# Seminar: Changing a Minibinder Against an Enterobacterales PRD Domain

The target is the PRD domain-containing protein from Enterobacterales.

Target sequence: MKICIDARLNILCQSGVIDQDIGQGLDQVINRLEHFWQLPVHGEQGVMAITHMANALMRTRRGEEIAALNPAILAEIVQSKEIHYIREINQDLLAYFSLKPAENEIGYLLANLYGLYLSSDTPLLR

Starting binder sequence: NRREILRKLRELLLDLQREIAKLLEIIKNDDDDDDDKELKKNLKASITPKIDSLSEALKDFKKDGDSDGIEVFNLIDEFDPIESAFYKIIKRN

Co-folded model of the target and the binder:
């Protein structure tokens, strides 16, 4: 029996690796990225962004911490002209969840959304 | 080159995900005939060494000194949940 629409999220939900509410929220995130933000969520960058968001939320829920993103890499993203657009996407997607990701996850969330944005065919139109 | 190696590892991971999904479908059907038991056994035997090989490749890749890269982080973040899912599935079955 499927718990999530996305096949990979369904494996993680059925095995118990991620909680059902997180998996179902990520189904909504996928739909939101594709149809509202018009980003290529089904490509490799989209897969990476969704998978990391699942793990980031699960690590946060479990109280587990990761090392922060390399400051030089984060600075490149924060100083980009797209940063406000990327932050807006991130905030919009995270609204599907009842918890906020731990501080050290935020840089990776932004990096993955930035990579997804760069993978789009017409990034300048956004 | 490093990016091509990472791409090939992601393709292997995708193949692994497909095998795990098939294993879950067989388990879900709760059909205990001899053909299904043999298929489950064969899938577990196929998946286990692929998990071990991918786990080992990721350790070697980290040793190259580019462990702070987003691409290495993402690949590990893609792999670890799949490995955990597989071992939870076989532990239950």
């Amino acid at each position: 029996m499927k718990i999530c629409i996305d096949a990979r999220l369904n494996i993680l939900c059925q095995s118990g690796v991620i909680d059902q509410d997180i998996g179902q929220g990520l189904d909504q995130v996928i739909n939101r990225l594709e149809h509202f933000w018009q980003l290529p969520v089904h490509g490799e960058q989209g897969v990476m962004a969704i998978t990391h968001m699942a793990n980031a939320l699960m690590r946060t829920r479990r109280g587990e911490e990761i090392a922060a993103l390399n400051p030089a890499i984060l600075a490149e993203i924060v100083q980009s002209k797209e940063i406000h657009y990327i932050r807006e996407i991130n905030q919009d997607l995270l609204a599907y969840f009842s918890l906020k990701p731990a501080e050290n996850e935020i840089g990776y969330l932004l990096a993955n959304l930035y990579g997804l944005y760069l993978s789009s065919d017409t990034p300048l139109l956004r | 080159n490093r990016r091509e190696i990472l791409r090939k590892l992601r393709e292997l991971l995708l193949d692994l995900q497909r095998e795990i999904a098939k294993l879950l479908e067989i388990i879900k059907n709760d059909d205990d005939d001899d053909d299904d038991k043999e298929l489950k056994k064969n899938l577990k035997a196929s998946i286990t060494p692929k998990i071990d090989s991918l786990s080992e490749a990721l350790k070697d890749f980290k040793k190259d000194g580019d462990s702070d890269g987003i691409e290495v982080f993402n690949l590990i973040d893609e792999f670890d949940p799949i490995e955990s899912a597989f071992y939870k599935i076989i532990k239950r079955n």

Every structure, contact and change in binding described here is computed by a model; none of it has been measured.

## N74S with A85M

Both changes are on the binder's helix 3. In the parent, which for now is the starting design, N74 rests against the target's M48 and hydrogen-bonds to its N112. A85 makes only marginal contact with the target's I11, L12, S15 and V17.

The variant is predicted to bind about as well as the parent, so the parent stays. The binder is placed differently on the target, however. S74 is now only marginally near R59 and I66, while M85 lies against I73, E76 and I77. Methionine's longer, greasy side chain probably suits those two isoleucines, but with the whole pose shifted, neither change can be judged alone.

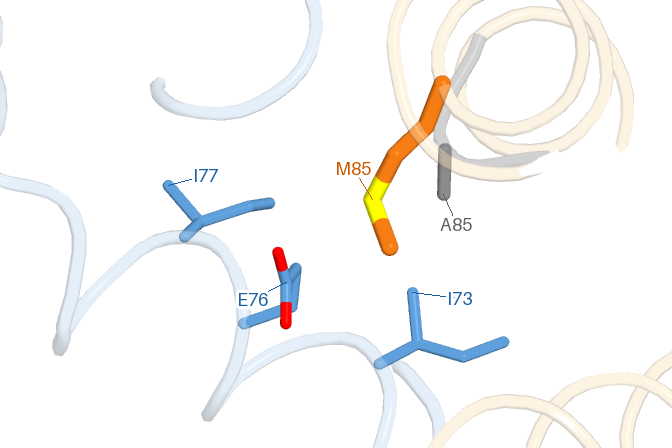
Close-up of A85M with the target's I73, E76 and I77; the old side chain is gray, the new one orange and the target's residues blue, with the old binder laid onto the new pose. The close-ups each come from a single predicted structure, whose polar contacts are dashed; the description keeps to bonds found in a majority of the models.

## L24A with K28N

These two sit on the binder's helix 1. In the parent, L24 covers the target's I11, and K28 makes slight contact with M1.

This variant is computed to be strongly unfavorable, and the parent stays. A24 still reaches I11, and N28 picks up a hydrogen bond to the target's Q14. Elsewhere, the binder's P81 loses its contact with L12, and I89 loses S15. A likely factor is size: alanine offers I11 much less hydrophobic surface than leucine does. If so, the new polar contact doesn't make up for it.

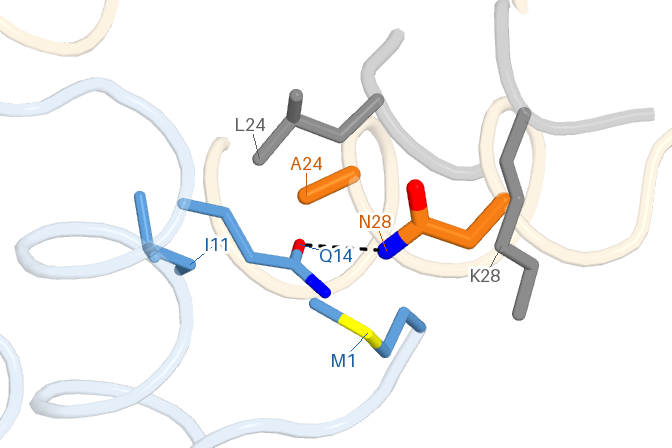
Close-up of L24A and K28N with the target's M1, I11 and Q14.

## F73Y with E78R and A85S

All three changes are on helix 3. The parent's F73 sits among the target's H52, I66 and Y108, E78 lies against T51, and A85 has its marginal contacts with I11, L12, S15 and V17.

The model predicts much worse binding, and the parent is kept. It also doesn't settle on a trustworthy placement for this variant, so there are no new contacts to interpret. E78R reverses a charge and F73Y adds a polar hydroxyl to a greasy ring. Either could matter, but nothing here separates them from each other or from A85S.

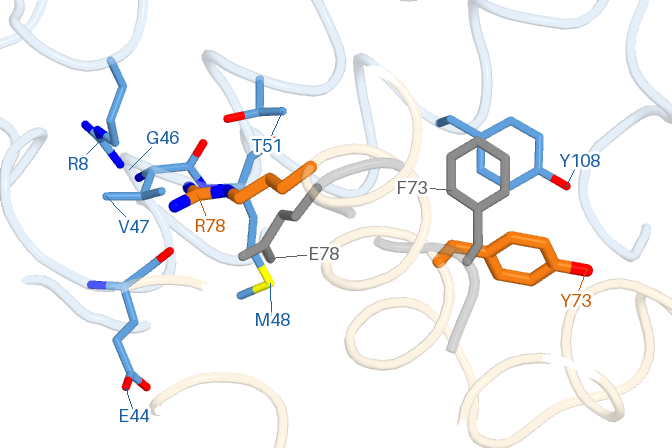
Close-up of F73Y and E78R with the target's R8, E44, G46, V47, M48, T51 and Y108, the variant laid onto the earlier design's pose.

## R7E with E78L

R7, on helix 1, has no lasting contact with the target. E78, on helix 3, is against the target's T51.

The variant is predicted to bind far worse, so the parent remains. Yet L78 touches both M48 and T51, the binder's L14 gains contact with E44, and Q17 gains a hydrogen bond to R8. On the debit side, K88 comes away from V17, and the binder's R18 ends up near the target's R8, two positive charges that should repel. That may contribute, but the contacts don't fully explain so large a drop.

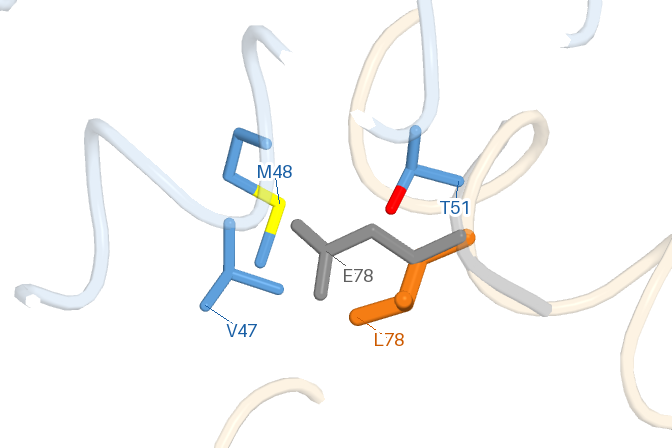
Close-up of E78L with the target's V47, M48 and T51.

## Q17A with E78S

Here one change falls on each helix. The parent's Q17, on helix 1, lies against the target's R8, and E78, on helix 3, against T51.

This variant is predicted to bind better, and it becomes the new parent. Its contacts look thinner, though. A17 just grazes R8 and I11, S78 just grazes M48 and T51, and the binder's P81 and K88 lose their contacts with L12 and V17. The contact list therefore doesn't explain the predicted gain, and the two changes can't be credited separately.

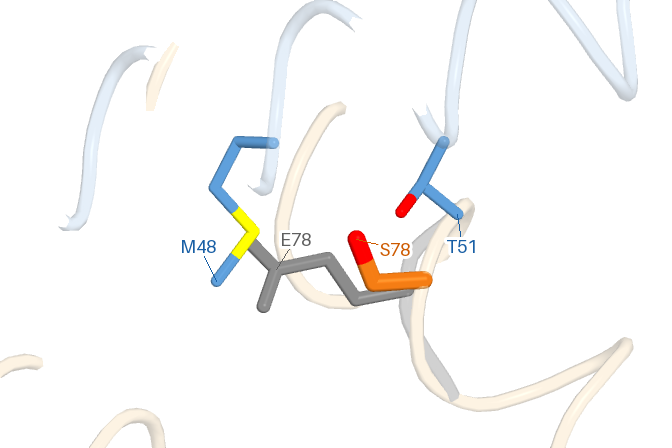
Close-up of E78S with the target's M48 and T51.

## D77E with P81T

Both positions are on helix 3. The parent's D77 touches the target's H52 and N55, forms a salt bridge with R59, and hydrogen-bonds to N55, including once through its own backbone. P81 makes marginal contact with L12, V17, T51 and N55.

The pair is computed to be favorable, and this variant becomes the parent. E77 keeps H52, N55 and the salt bridge but gives up its hydrogen bonds to N55. T81 now supplies one to N55 while resting against L12 and T51. Threonine carries both a hydroxyl and a methyl group, which plausibly suits this mixed patch; proline's side chain has no hydrogen-bonding group. On helix 1, L13 gains M48 and L14 gains V47, though E11 comes close to the like-charged E44. On helix 3, I70 loses L69.

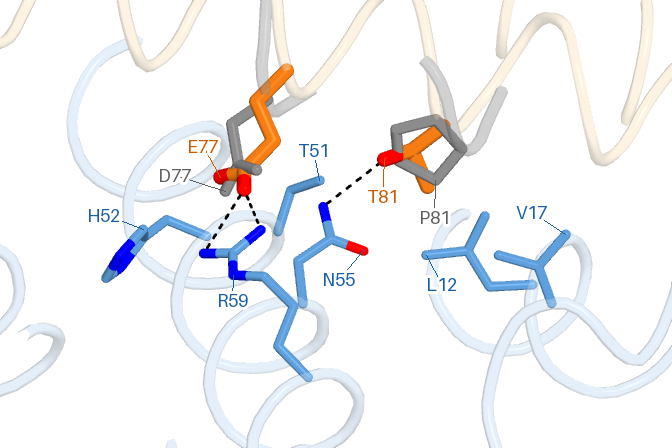
Close-up of D77E and P81T with the target's L12, V17, T51, H52, N55 and R59.

## F73Y with S84T and I89V

F73Y returns in new company, all on helix 3. In the current parent, F73 stacks up against the target's Y108, S84 has slight contact with V17, and I89 is against S15.

Binding is predicted to be much worse, and the parent stays. Y73 keeps Y108 and adds a hydrogen bond to R59, T84 settles on V17, and K88 gains S15. But V89 now only brushes S15, K28 loses its hydrogen bond to Q14, and the binder's I82 loses I11. Valine's shorter side chain probably accounts for the weaker contact at S15, though not necessarily for the whole drop.

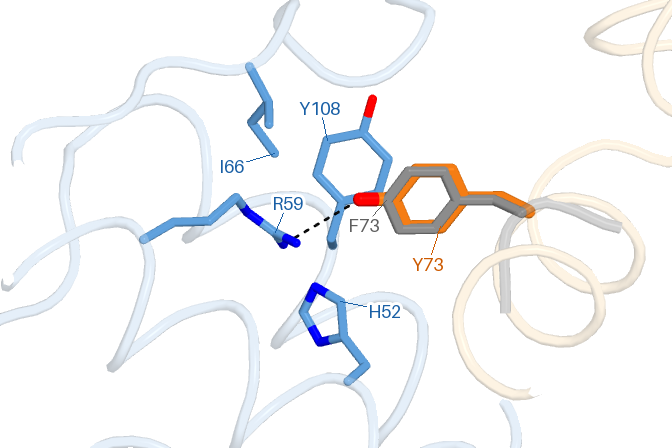
Close-up of F73Y with the target's H52, R59, I66 and Y108.

## A17I with I70N

A17, on helix 1, touches the target's R8 in the parent. I70, on helix 3, lies against Y108 and A111.

This combination is predicted to bind worse, and the parent stays in place. I17 still contacts R8. N70 swaps its hydrophobic contacts for a hydrogen bond to N112, and E77 gains one to N55. Meanwhile the binder's F73 loses Y108, L14 loses E44, and K28 loses its hydrogen bond to Q14. The plausible reason is polarity: asparagine is a poor replacement for isoleucine beside Y108 and A111.

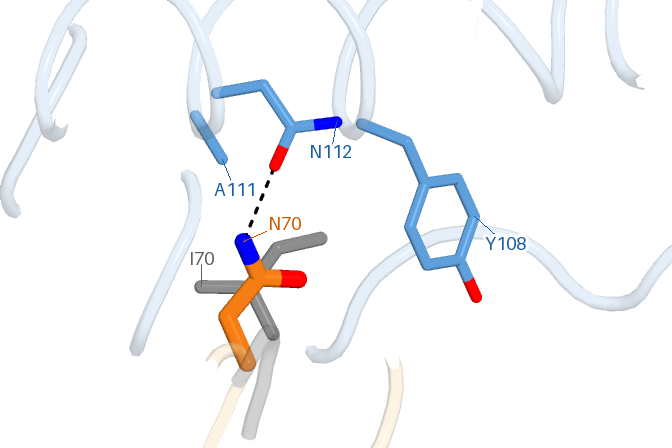
Close-up of I70N with the target's Y108, A111 and N112.

## S78I with T81N

Two helix 3 positions changed earlier are changed again. The parent's S78 contacts the target's M48. T81 contacts L12 and T51 and hydrogen-bonds to N55.

The variant is computed to be unfavorable, so the parent carries on. I78 covers M48 and T51, and K88 gains V17. N81 keeps L12 and its hydrogen bond to N55 but drops T51. On helix 1, L13 loses M48 and L14 loses E44, while E11 moves away from the like-charged E44. Asparagine lacks threonine's methyl group, which may explain the missing T51 contact. The share owed to S78I is unknown.

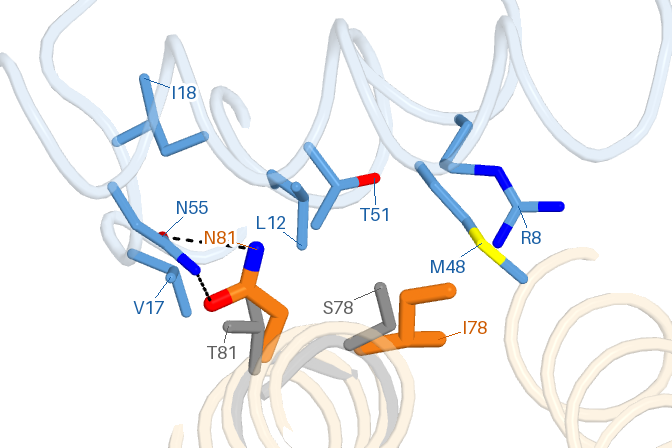
Close-up of T81N and S78I with the target's R8, L12, V17, I18, M48, T51 and N55.

## K88I with R92L

Now the end of helix 3, where two positive residues become greasy ones. In the parent, K88 has marginal contact with the target's S15, G16 and V17. R92 lies on S15, and its side chain hydrogen-bonds to the backbone of Q14 and S15.

Much worse binding is predicted, and the parent is retained. No reliable pose emerges, so the replacement contacts are unknown. One reasonable inference is that the loss at R92 hurts, since leucine's side chain can't form those hydrogen bonds.

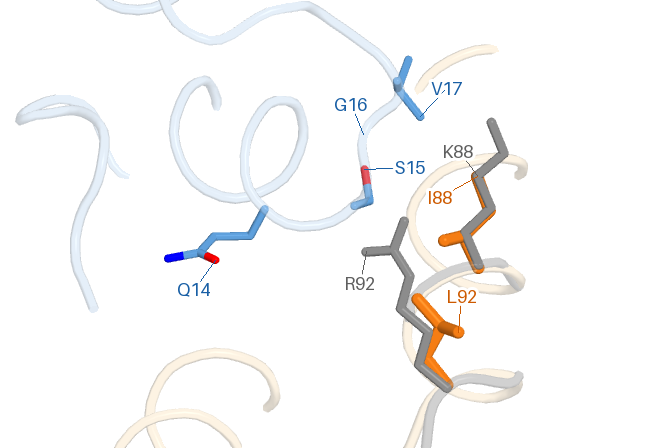
Close-up of K88I and R92L with the target's Q14, S15, G16 and V17.

## E77N with A85D

On helix 3, the parent's E77 touches the target's H52 and N55 and forms a salt bridge with R59. A85 is still only marginally in contact with I11, L12, S15 and V17.

The variant is predicted to bind far worse, and the parent holds. Again the model gives no dependable placement. Asparagine is neutral, so it can't form the salt bridge with R59, which is a likely part of the problem. A85D also puts a charge beside a partly greasy patch, and the two effects are not separated.

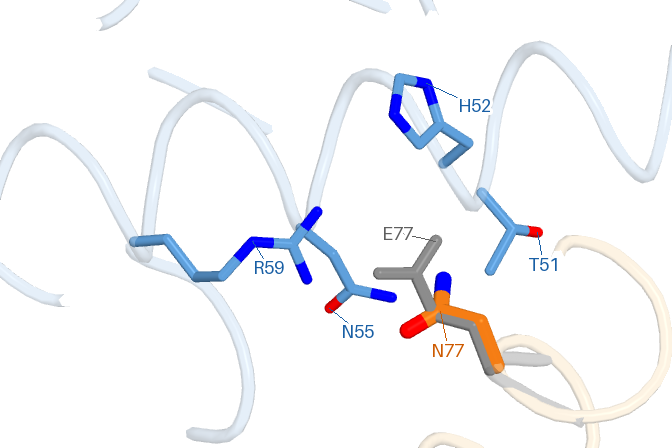
Close-up of E77N with the target's T51, H52, N55 and R59, the variant laid onto the earlier design's pose.

## E71A with F73V and A85M

Three more helix 3 changes. The parent's E71 just brushes the target's Q45, F73 lies against Y108, and A85 keeps its marginal contacts with I11, L12, S15 and V17.

This one is computed to be highly unfavorable, and the parent is unchanged. The placement is uncertain once more, so new contacts can't be read. Valine has no aromatic ring to set against Y108, which makes F73V a natural suspect, but only a suspect among three changes.

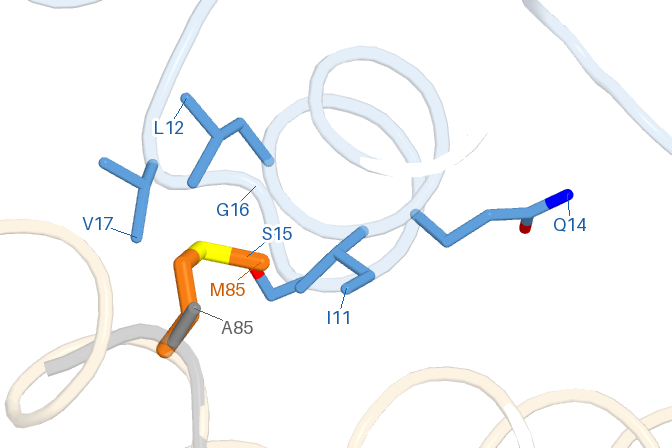
Close-up of A85M with the target's I11, L12, Q14, S15, G16 and V17, the variant laid onto the earlier design's pose.

## R10M with A17I and I82Y

Two changes fall on helix 1 and one on helix 3. The parent's R10 contacts the target's E44 and M48 and forms a salt bridge with E44. A17 touches R8, and I82 touches I11.

The variant is predicted to bind better, and it becomes the parent. M10 keeps E44 and M48 without the salt bridge, and I17 stays on R8. Y82 contacts R8, I11 and L12, and its side chain hydrogen-bonds to the backbone of R8. Nearby, L75 gains M48 and S78 gains T51, while L13 loses M48. Tyrosine's large ring and hydroxyl plausibly let it do both jobs, but the credit belongs to the three changes together.

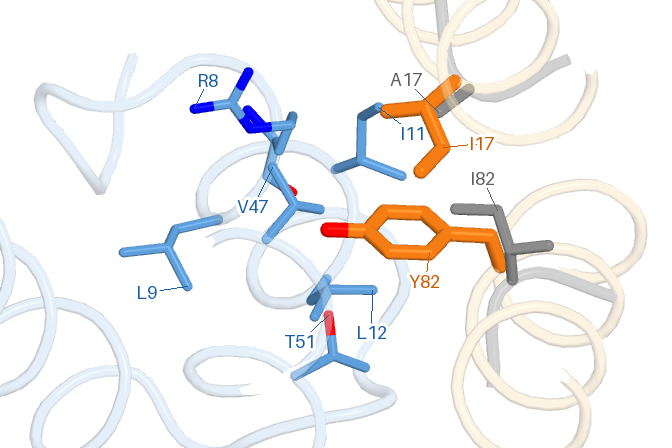
Close-up of I82Y and A17I with the target's R8, L9, I11, L12, V47 and T51.

## K28D with L75F

K28, near the end of helix 1, rests on the target's M1. L75, on helix 3, rests on M48.

Predicted binding is essentially unchanged, and the parent stays. D28 keeps M1 and adds side-chain hydrogen bonds to the backbone of M1 and to Q14. F75 still covers M48, as one might expect when one hydrophobic side chain replaces another. Those extra polar contacts bring no computed benefit overall.

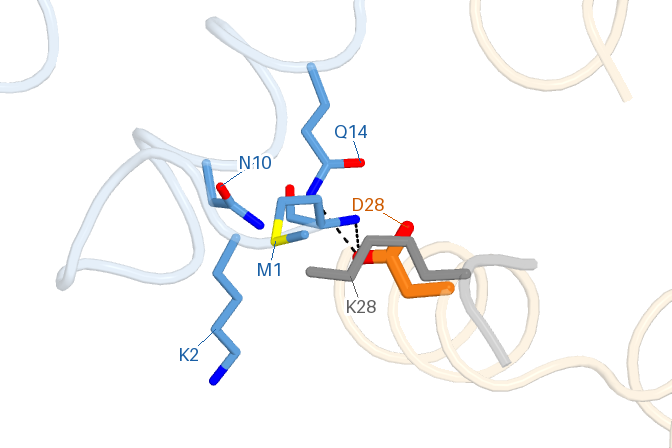
Close-up of K28D with the target's M1, K2, N10 and Q14.

## I5T with F86H

Neither I5, on helix 1, nor F86, on helix 3, has a lasting contact with the target in the parent.

The model sees no real difference in binding, and the parent is kept. T5 and H86 don't touch the target either, which probably explains the flat result.

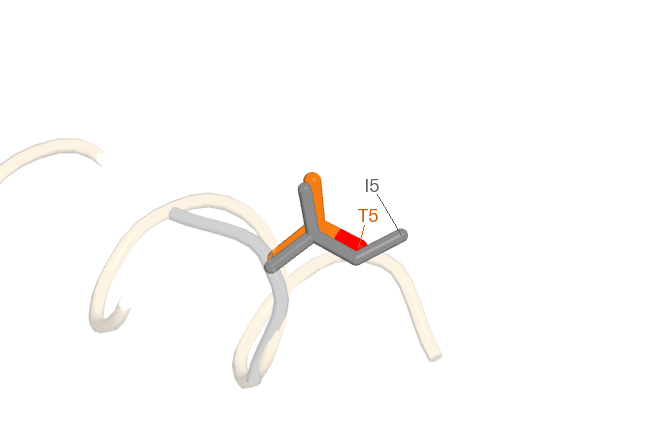
Close-up of I5T, with no target residue close enough to be drawn.

## E11K with I20L and K88R

On helix 1, the parent's E11 lies near the target's E44, acid beside acid, and I20 covers I11. On helix 3, K88 has slight contact with S15 and V17.

This variant is predicted to bind about equally well, so the parent stays. K11 only grazes E44, and L20 still covers I11. R88 settles on S15 and V17, and its side chain hydrogen-bonds to the backbone of G16, but Y82 loses its contact with R8. Leucine and isoleucine are similar in size and greasiness, which fits the unchanged contact at I11.

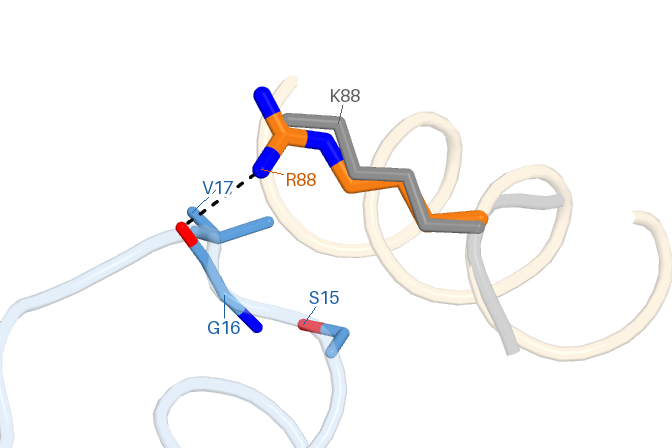
Close-up of K88R with the target's S15, G16 and V17.

## M10N with E77L

M10, on helix 1, lies against the target's E44 and M48. E77, on helix 3, touches H52 and N55 and holds its salt bridge with R59.

Binding is predicted to be much worse, and the parent is not replaced. N10 merely grazes E44. L77 keeps H52 and N55 but, being uncharged, can't keep the salt bridge, and Y82 loses its hydrogen bond to the backbone of R8. Losing the charge at 77 is a likely contributor, alongside the lost M48 contact at 10.

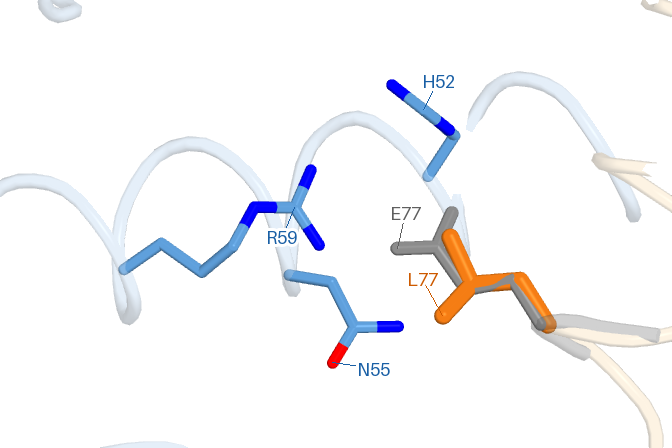
Close-up of E77L with the target's H52, N55 and R59.

## The final design

The best design overall is the variant that brought in R10M, A17I and I82Y. Relative to the start it carries R10M, Q17I, D77E, E78S, P81T and I82Y, and it is predicted to bind far better.

Final binder sequence: NRREILRKLMELLLDLIREIAKLLEIIKNDDDDDDDKELKKNLKASITPKIDSLSEALKDFKKDGDSDGIEVFNLIESFDTYESAFYKIIKRN

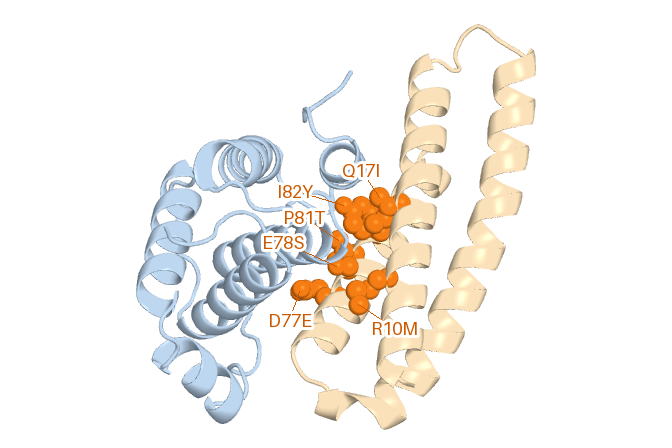
The whole final complex, with the target pale blue, the binder pale orange and the side chains that differ from the start shown as orange spheres.

## What this target wants from a binder

The predictions favor two helices with different jobs. Helix 1 brings mainly hydrophobic cover: I20, A21 and L24 over the target's I11, and M10 against M48 and E44. I20L is tolerated, whereas L24A and M10N each appear in a much weaker variant, always with a partner change.

Helix 3 needs more variety. Position 77 wants an acid facing R59: aspartate and glutamate both make the salt bridge, and both variants that remove the acid fare far worse. Position 81 seems to suit threonine, which serves L12, T51 and N55 together. Position 82 seems to suit tyrosine, reaching R8, I11 and L12. At 92, arginine's hydrogen bonds to the backbone of Q14 and S15 look worth keeping.

Near Y108, the predictions favor phenylalanine at 73 and a hydrophobic residue at 70. Every variant that changes F73 is much worse, though never with F73 changed alone. At 78, serine is in the final design, while arginine, leucine and isoleucine all appear in weaker variants.

The things to avoid, then, are losing the acid at 77, placing a polar residue at 70, and trimming the hydrophobic cover over I11. An added hydrogen bond is no guarantee either: several variants gain one and are still predicted to bind no better, or worse. Most of these changes were made in combination, so these lessons are best tested one change at a time.